Designing an antibody against a RelE family toxin

The starting design is an antibody Fv modelled against a type II toxin-antitoxin system RelE family toxin from Methanocalculus. All structures and binding effects here are computed, not measured, and may be mistaken.

Starting design: VH: QVQLVESGAEVKKPGSSVKVSCKASGGIDEDFALSWVRQAPGQGPEWMGGIIPLEGITKYAPKFQGRVTITADDFAGTVYMELSSLRSEDTAMYYCAKILNPWIDFAMDVWGKGTTVTVSS VL: QSVLTQPPSVSAAPGQKVTISCSGSSSNIGILIVSWYQQLPGTAPKLLIYDSSSRPSGIPDRFSGSKSGTSATLGITGLQTGDEADYYCGTLDASLGDAYVFGGGTKLTVL

Target: MDLYEIHIRKSVEKDIANVPREHVSRILNAVEDLMQNPVPHSARKLSGSVSIYRIRVGEYRILYEVCHEKKQITVVFVRHRRTAYRGF

Predicted structure:
Amino acid sequence: MDLYEIHIRKSVEKDIANVPREHVSRILNAVEDLMQNPVPHSARKLSGSVSIYRIRVGEYRILYEVCHEKKQITVVFVRHRRTAYRGF
Amino acid sequence: QVQLVESGAEVKKPGSSVKVSCKASGGIDEDFALSWVRQAPGQGPEWMGGIIPLEGITKYAPKFQGRVTITADDFAGTVYMELSSLRSEDTAMYYCAKILNPWIDFAMDVWGKGTTVTVSS
Amino acid sequence: QSVLTQPPSVSAAPGQKVTISCSGSSSNIGILIVSWYQQLPGTAPKLLIYDSSSRPSGIPDRFSGSKSGTSATLGITGLQTGDEADYYCGTLDASLGDAYVFGGGTKLTVL
Repeated sequence: MDLYEIHIRKSVEKDIANVPREHVSRILNAVEDLMQNPVPHSARKLSGSVSIYRIRVGEYRILYEVCHEKKQITVVFVRHRRTAYRGF
Repeated sequence: QVQLVESGAEVKKPGSSVKVSCKASGGIDEDFALSWVRQAPGQGPEWMGGIIPLEGITKYAPKFQGRVTITADDFAGTVYMELSSLRSEDTAMYYCAKILNPWIDFAMDVWGKGTTVTVSS
Repeated sequence: QSVLTQPPSVSAAPGQKVTISCSGSSSNIGILIVSWYQQLPGTAPKLLIYDSSSRPSGIPDRFSGSKSGTSATLGITGLQTGDEADYYCGTLDASLGDAYVFGGGTKLTVL
């Protein structure tokens, strides 16, 4: 079984704590699903990046980085669409 | 690869407004983000603001807050910039420029050819 | 006064190397990534460097970017007469509410 290991930074723990409780389980499930499929059909690679992707869960955006060599996923942030974009 | 085409050159009187359009060939997707940048004669470029059309999100440079409005028509694939209360110092070349990705890198990788707005009495 | 300070001009002979500096602060270059733009006479700016050191497709490797502390540097080797242009650095600035700012520009002359 070729599962990817999920790494979550301390800053992402704060991001999740700011998510209303009724949405947390869907976000955690979507992140967990990346273990089996790090680049699902709904994922988009960020232009200009080597391996940074984003997925959408309702009004939330999850940014993550994939390292295929180490079988690792690092979650970069979990934010509401209104606060997810730099410079906006 | 998207191409950006601004509307034609305009001559305006002080105190009036101008609205410049920018058509994005290939359409606007959910991660598409666009800047407006102006450049007065002999000066460097100056960022005015930007938009992420499908998220409905805009941002304005502090210098232009209150005078600039950026909107989009997602169906037409067109972004608009309106600058009000025009003064002679608003005479410049105006560009639309695509933001590489609005998540982490605000570099502008595709530029229109620009359009001139001249403000004179 | 530009938030990002560049030398107004630099010059060098064909075949030589030149560097163009961009001095910022802890609110921009110190914590954020830097882009570089080339503007040939009569044309729109063109992206040369993104992510502080990456080149877009079609930009030759004689163009390089780096940053250290609150400063960034554009390097150009093997200078050609076609490199005569204005060069601008750019970044977001946290002290301006994450507005984008350009440097004042550097005119490169190839003698």

The prefixes H: and L: mark the antibody's heavy and light chains, each numbered sequentially, and target residues have no prefix.

The antibody sits on an arginine-rich surface of strands and loops. Acidic CDR-H1 residues face R44, R54 and R56, while H:E55 pairs with R61 and R81. CDR-H3 lies against the strands, the L46 to G48 loop and the tail from A84 to F88. The light chain reaches G48, R86 and G87.

What does L:L32D do in CDR-L1, where the leucine only grazes R86? It is predicted to improve binding. The aspartate forms a salt bridge with R86, and its negative charge probably suits the arginine better than a hydrocarbon does. The mutation is carried forward.

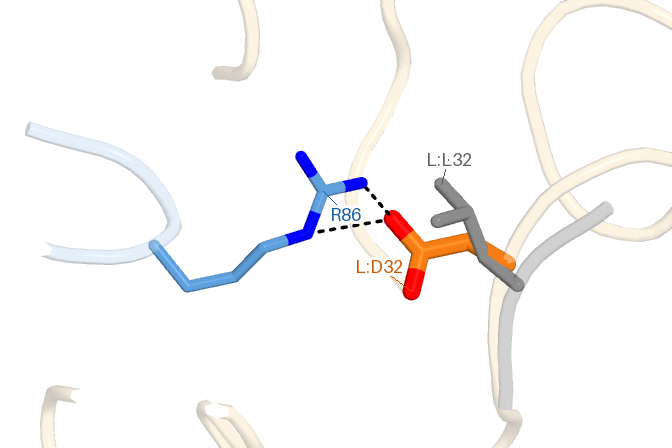
L:L32D beside R86, with the old side chain gray, the new one orange and target residues blue. Only one of the repeated predictions is pictured each time, with dashes for its possible hydrogen bonds; the discussion ignores those that don't recur across predictions.

In CDR-H3, H:P102 rests on Y85 and shares a backbone hydrogen bond with R86, while H:F106 lies across R86, G87 and F88. How does H:P102M + H:F106S fare? This variant is predicted to bind more tightly and becomes the best design so far. Methionine keeps the proline's contacts, and serine trades the ring's packing for a hydrogen bond to the R86 backbone, though H:L100 loses touch with G48. A smaller residue may give the tail room, but either mutation could be responsible.

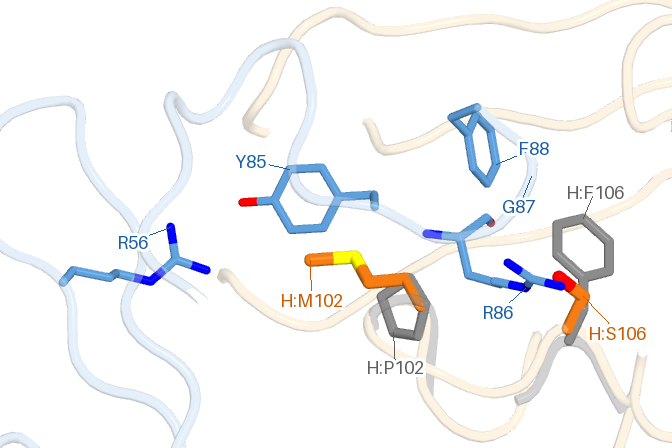
H:P102M + H:F106S with R56, Y85, R86, G87 and F88.

H:D31 in CDR-H1 forms salt bridges with R44, R54 and R56, and H:N101 in CDR-H3 touches L46 and hydrogen-bonds to the S47 backbone. What follows from H:D31I + H:N101S? The predicted effect is strongly negative. The antibody can no longer be placed reliably on the target. Isoleucine cannot pair with arginines and serine may be too short to reach S47, so either loss could matter.

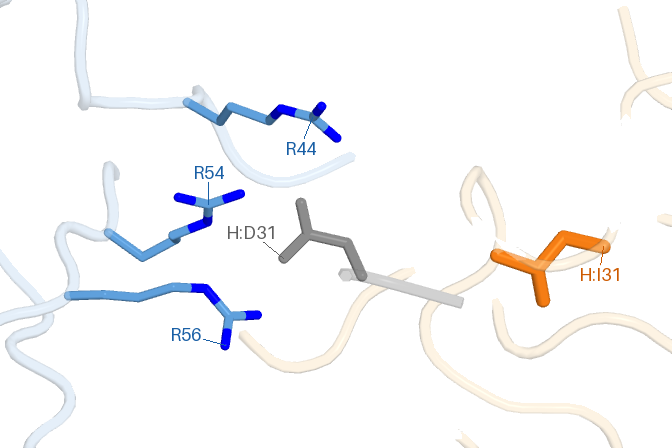
H:D31I near R44, R54 and R56, with the variant laid onto the earlier design's pose.

What about L:Y50L, at a framework tyrosine that leans on G48 and hydrogen-bonds to its backbone? It is predicted to impair binding severely. Leucine finds no lasting contact with the target, probably because it lacks the ring's reach and the hydroxyl. Even a framework residue can belong to the binding site.

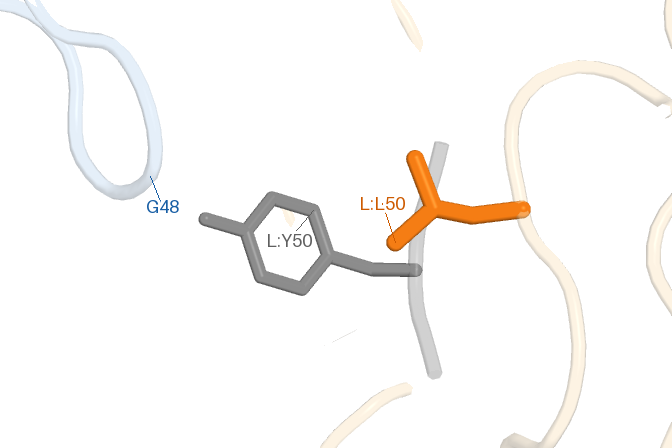
L:Y50L beside G48.

H:W103, in the middle of CDR-H3, nestles among L46, R54, R61, L63, F77 and Y85. What happens with H:W103G? The variant is predicted to bind far more weakly. No dependable binding arrangement emerges. Glycine has no side chain, so it presumably leaves this pocket empty and loosens the loop.

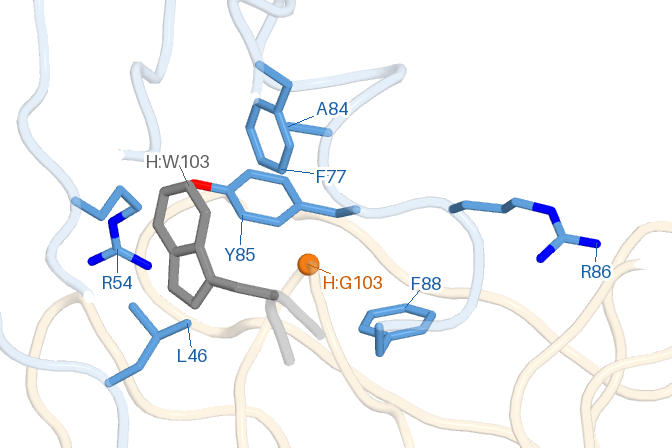
H:W103G among L46, R54, F77, A84, Y85, R86 and F88.

And if the same tryptophan, in the same pocket, undergoes H:W103Y? This is predicted to boost binding, and the mutation is kept. Tyrosine holds the same neighbours except F77. Elsewhere, H:E30 gains a salt bridge with R44 and H:L100 returns to G48, while H:E30 and H:D31 lose their bridges to R56 and H:S106 loses its hydrogen bond. The smaller ring with its polar tip may fit more comfortably in a pocket lined by both hydrophobic residues and arginines.

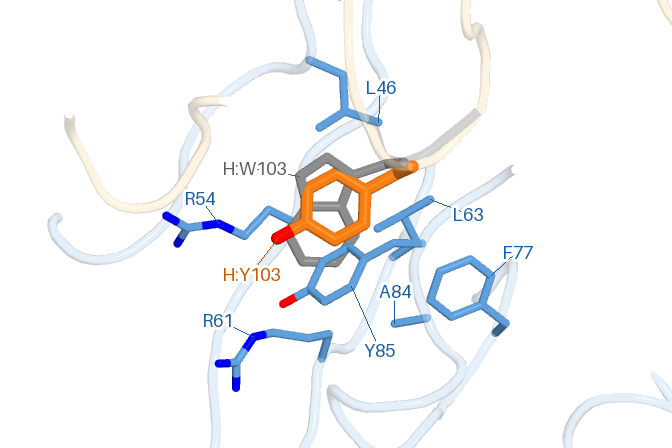
H:W103Y among L46, R54, R61, L63, F77, A84 and Y85.

H:I52 in CDR-H2 sits against Y85 and F88, and L:D32 pairs with R86. Where does H:I52V + L:D32G lead? It is expected to hurt binding. Valine reaches F88 but not Y85, and glycine hardly meets R86. New contacts from H:I57 to R82 and H:Y103 to F77 apparently do not compensate. Losing the salt bridge probably contributes, given its earlier benefit, but the shorter valine may too.

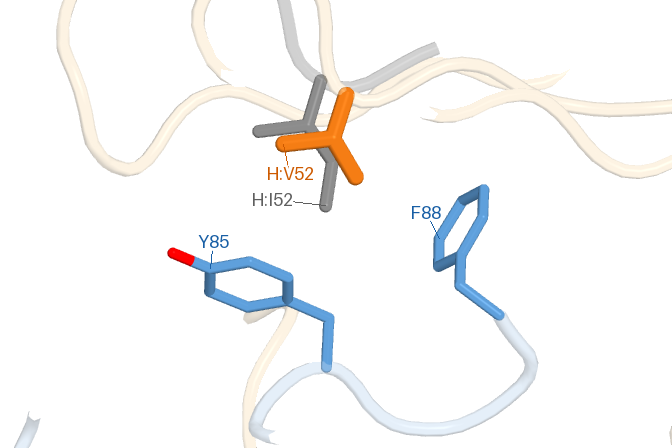
H:I52V beside Y85 and F88.

In CDR-H1, H:E30 forms salt bridges with R44 and R54 and lies against R56, while H:S106 now just brushes R86. What comes of H:E30Y + H:S106D? The pair is predicted to diminish binding greatly. Tyrosine touches the same arginines without balancing their charge. Aspartate gains a salt bridge with R86, but H:I104 leaves L46 and L:Y50 loses its hydrogen bond. The cost could come from removing one acid, adding the other, or both.

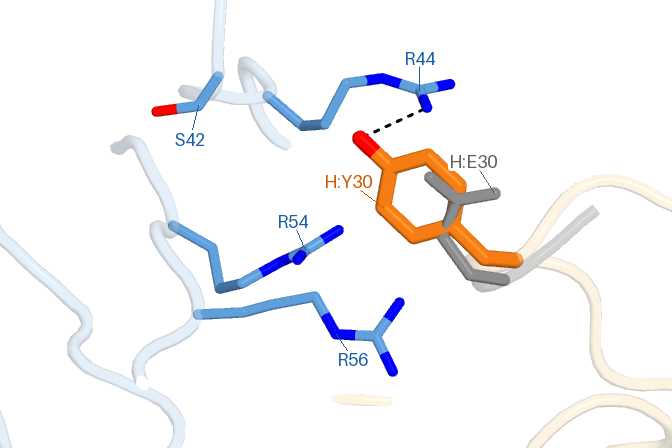
H:E30Y with S42, R44, R54 and R56.

Does H:I52L matter, given that it only moves a branch on the side chain touching Y85 and F88? The variant is predicted to bind more weakly. Leucine meets both rings, and H:E30 even gains a salt bridge with R56, so the contacts do not explain the result. Isoleucine's exact shape may fit better.

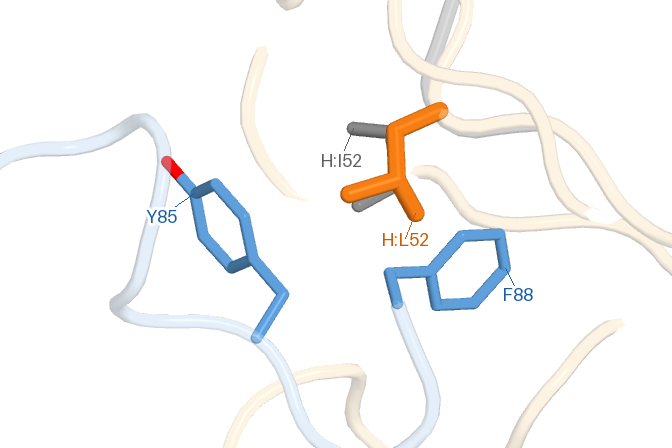
H:I52L beside Y85 and F88.

L:L92 in CDR-L3 rests against R86 and G87, while H:S106 has only a glancing contact with R86. How does the design respond to H:S106E + L:L92F? The predicted effect is large and negative. Glutamate lies along R86 and forms a salt bridge, whereas phenylalanine keeps G87 but loses R86. Other contacts appear, including a hydrogen bond from the H:I104 backbone to R86. Crowding around that arginine is plausible, though this variant cannot separate the mutations.

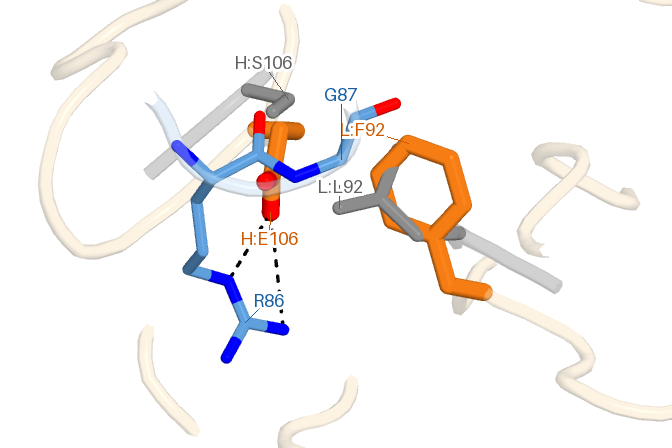
H:S106E + L:L92F with R86 and G87.

In CDR-H3, H:L100 covers S47 and G48, and H:S106 still skims R86. What does H:L100A + H:S106R bring? It is expected to hurt binding badly. Arginine touches R86 and F88 and hydrogen-bonds to the G87 backbone, but alanine scarcely reaches S47. The hydrogen bonds from H:N101 to S47 and from the H:E55 backbone to R81 also disappear. A looser hold on the S47 loop and a bulky positive group near R86 are both possible causes.

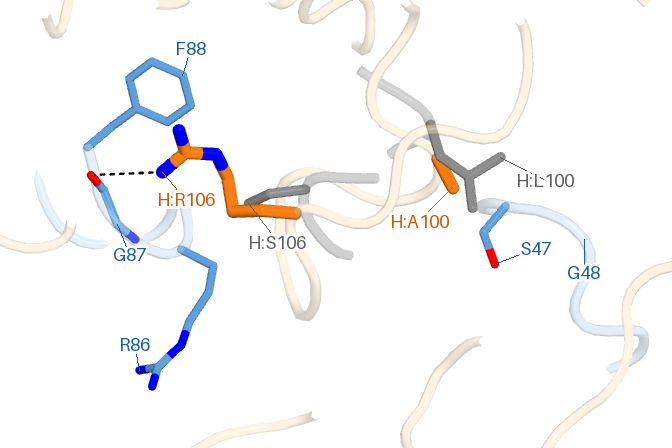
H:L100A + H:S106R with S47, G48, R86, G87 and F88.

What does H:S106E do alone, replacing the serine at the edge of R86? It is predicted to impair binding sharply. Glutamate forms a salt bridge with R86, which loses its contact with L:L92 and meets L:I33 instead. The longer, charged side chain may disturb how the arginine sits, or cost more to strip of water than the bridge repays. This mutation thus suffices for a large predicted loss without L:L92F.

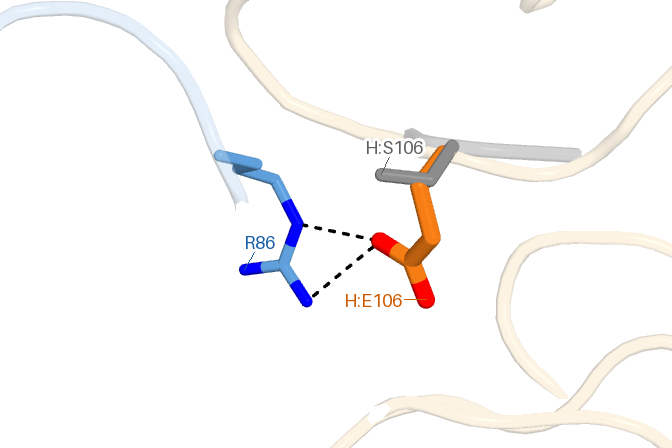
H:S106E beside R86.

L:D98 in CDR-L3 pairs with R86 in the starting design, but in the best design so far it merely grazes G87. What is the effect of L:D98Q? Predicted binding is essentially unchanged, and the mutation is not kept. Glutamine touches G87 just as lightly, while H:E30 picks up a salt bridge with R56. The charge at this position seems to matter little by now.

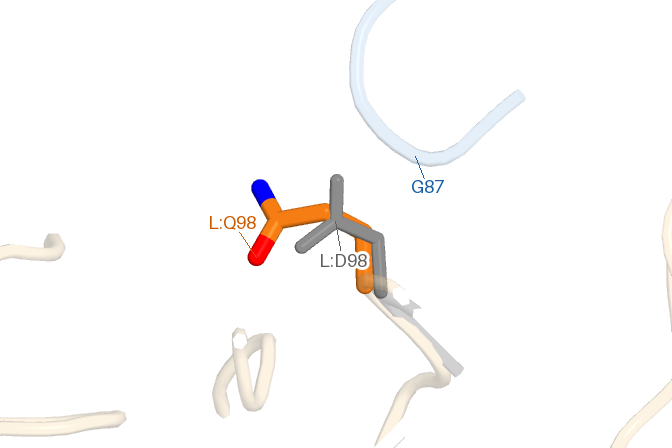
L:D98Q beside G87.

How does H:Y103H play out, with the tyrosine surrounded by L46, R54, R61, L63 and Y85? The variant is predicted to bind much more weakly. Histidine loses R61, yet it touches F77 and A84 and hydrogen-bonds to R54 and the A84 backbone. Farther off, L:Y50 loses its hydrogen bond to G48. These contacts do not clearly account for so large a drop, but the smaller, more polar ring may fill the pocket less well than tyrosine or tryptophan.

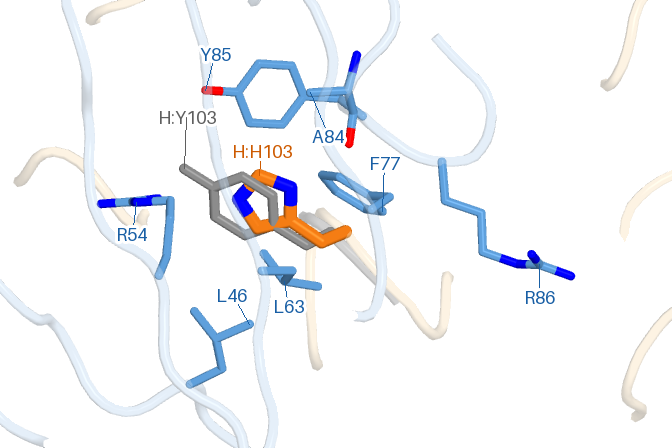
H:Y103H among L46, R54, L63, F77, A84, Y85 and R86.

Along CDR-H3, H:L100 contacts S47 and G48, and H:I104 contacts L46. What results from H:L100H + H:I104Y? It is predicted to diminish binding substantially. Histidine retains only G48. Tyrosine leaves L46 for the target's I52 and L63, and its backbone hydrogen-bonds to R86, while H:E30 switches a salt bridge from R44 to R56. Both mutations give up contact with the L46 to G48 loop, which may outweigh the gains.

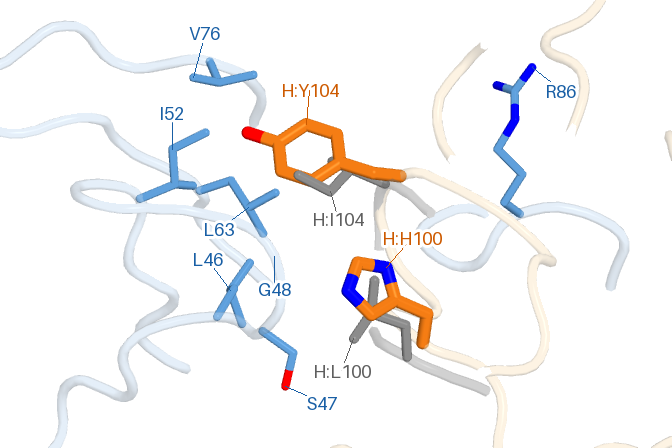
H:L100H + H:I104Y with the target's L46, S47, G48, I52, L63, V76 and R86.

H:E55 in CDR-H2 forms salt bridges with R61 and R81, and it touches and hydrogen-bonds to both R81 and Y85. With L:D32 paired to R86, what does H:E55Y + L:D32L do? The predicted effect is strongly negative. The antibody's position on the target becomes uncertain. Each mutation removes an acid facing arginine, a likely reason, although their shares cannot be separated.

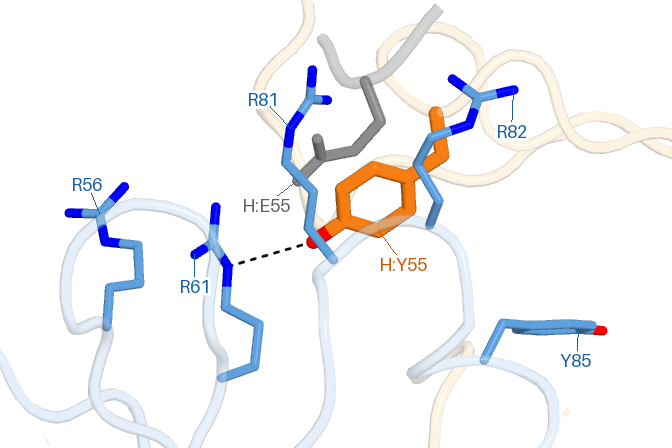
H:E55Y with R56, R61, R81, R82 and Y85.

H:N101 touches L46 and hydrogen-bonds to the S47 backbone, while L:L92 lies against R86 and G87. How does H:N101Y + L:L92R compare? This variant is predicted to bind far more weakly. Tyrosine settles on S47 and G48 and hydrogen-bonds to the backbones of G48 and S49, but H:L100 loses its hold on that loop. Arginine keeps the leucine's contacts while placing a positive charge near R86. Displacement, repulsion or both may be at work.

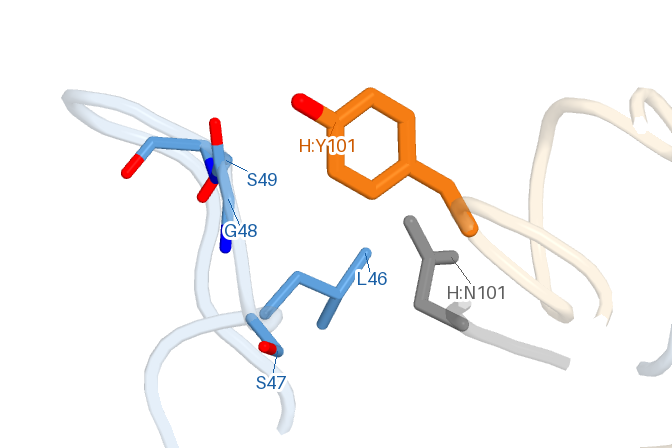
H:N101Y with L46, S47, G48 and S49.

What happens when H:I52R replaces the isoleucine resting on Y85 and F88? It is expected to hurt binding considerably. Arginine still meets both rings and adds hydrogen bonds to Y85 and the R81 backbone. However, neighbouring H:E55 loses its salt bridge with R61 and its backbone hydrogen bond to R81, and H:E30 trades R44 for R56 and R61. A long, positive side chain probably upsets the surrounding charge pairs.

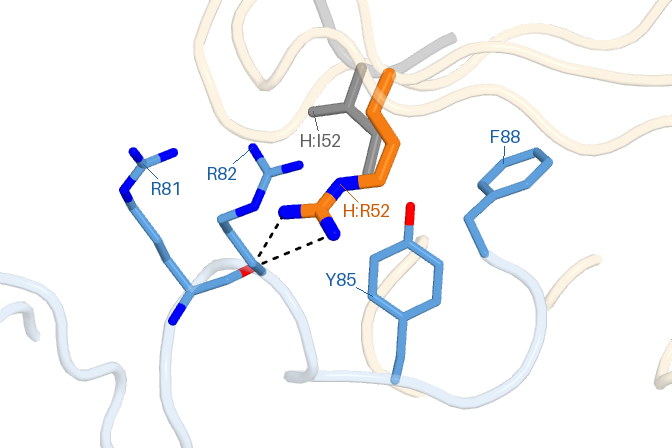
H:I52R with R81, R82, Y85 and F88.

The best design overall carries L:L32D + H:P102M + H:F106S + H:W103Y. It is predicted to bind far more tightly than the starting design, and its interface is modelled with confidence.

Final design: VH: QVQLVESGAEVKKPGSSVKVSCKASGGIDEDFALSWVRQAPGQGPEWMGGIIPLEGITKYAPKFQGRVTITADDFAGTVYMELSSLRSEDTAMYYCAKILNMYIDSAMDVWGKGTTVTVSS VL: QSVLTQPPSVSAAPGQKVTISCSGSSSNIGIDIVSWYQQLPGTAPKLLIYDSSSRPSGIPDRFSGSKSGTSATLGITGLQTGDEADYYCGTLDASLGDAYVFGGGTKLTVL

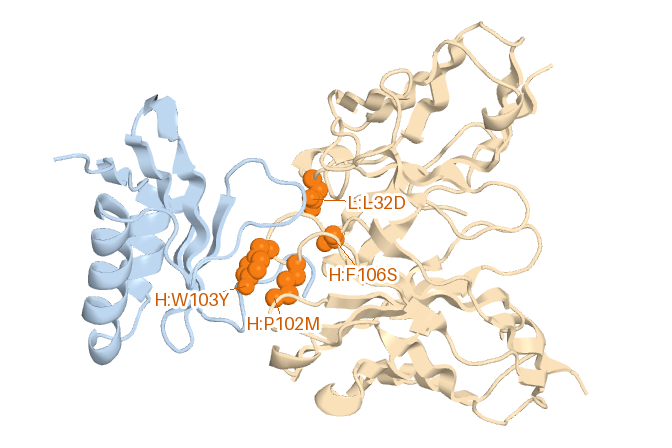
The whole final complex, with the target pale blue, the binder pale orange and the side chains that differ from the start as orange spheres.

Against this target, the predictions favor well-placed acids around an aromatic and hydrophobic core. H:D29, H:E30 and H:D31 face the R44 and R54 patch, H:E55 pairs with R61 and R81, and L:D32 pairs with R86. The central pocket favors a large aromatic ring, with H:Y103 ahead of tryptophan and far ahead of histidine or glycine. Against Y85 and F88, H:I52 is preferred to leucine or arginine, while H:M102 and L:L92 also line the tail. The L46 to G48 loop is held by aliphatic H:L100 and H:I104 and by hydrogen bonds from H:N101 and L:Y50.

The predictions also favor keeping the small H:S106, introduced together with H:M102. They argue against glutamate in the serine's place and, less directly, against other charged residues there. They likewise discourage removing the paired acids, adding positive charge beside the target's arginines, or giving up the hold on S47 and G48 for new contacts elsewhere.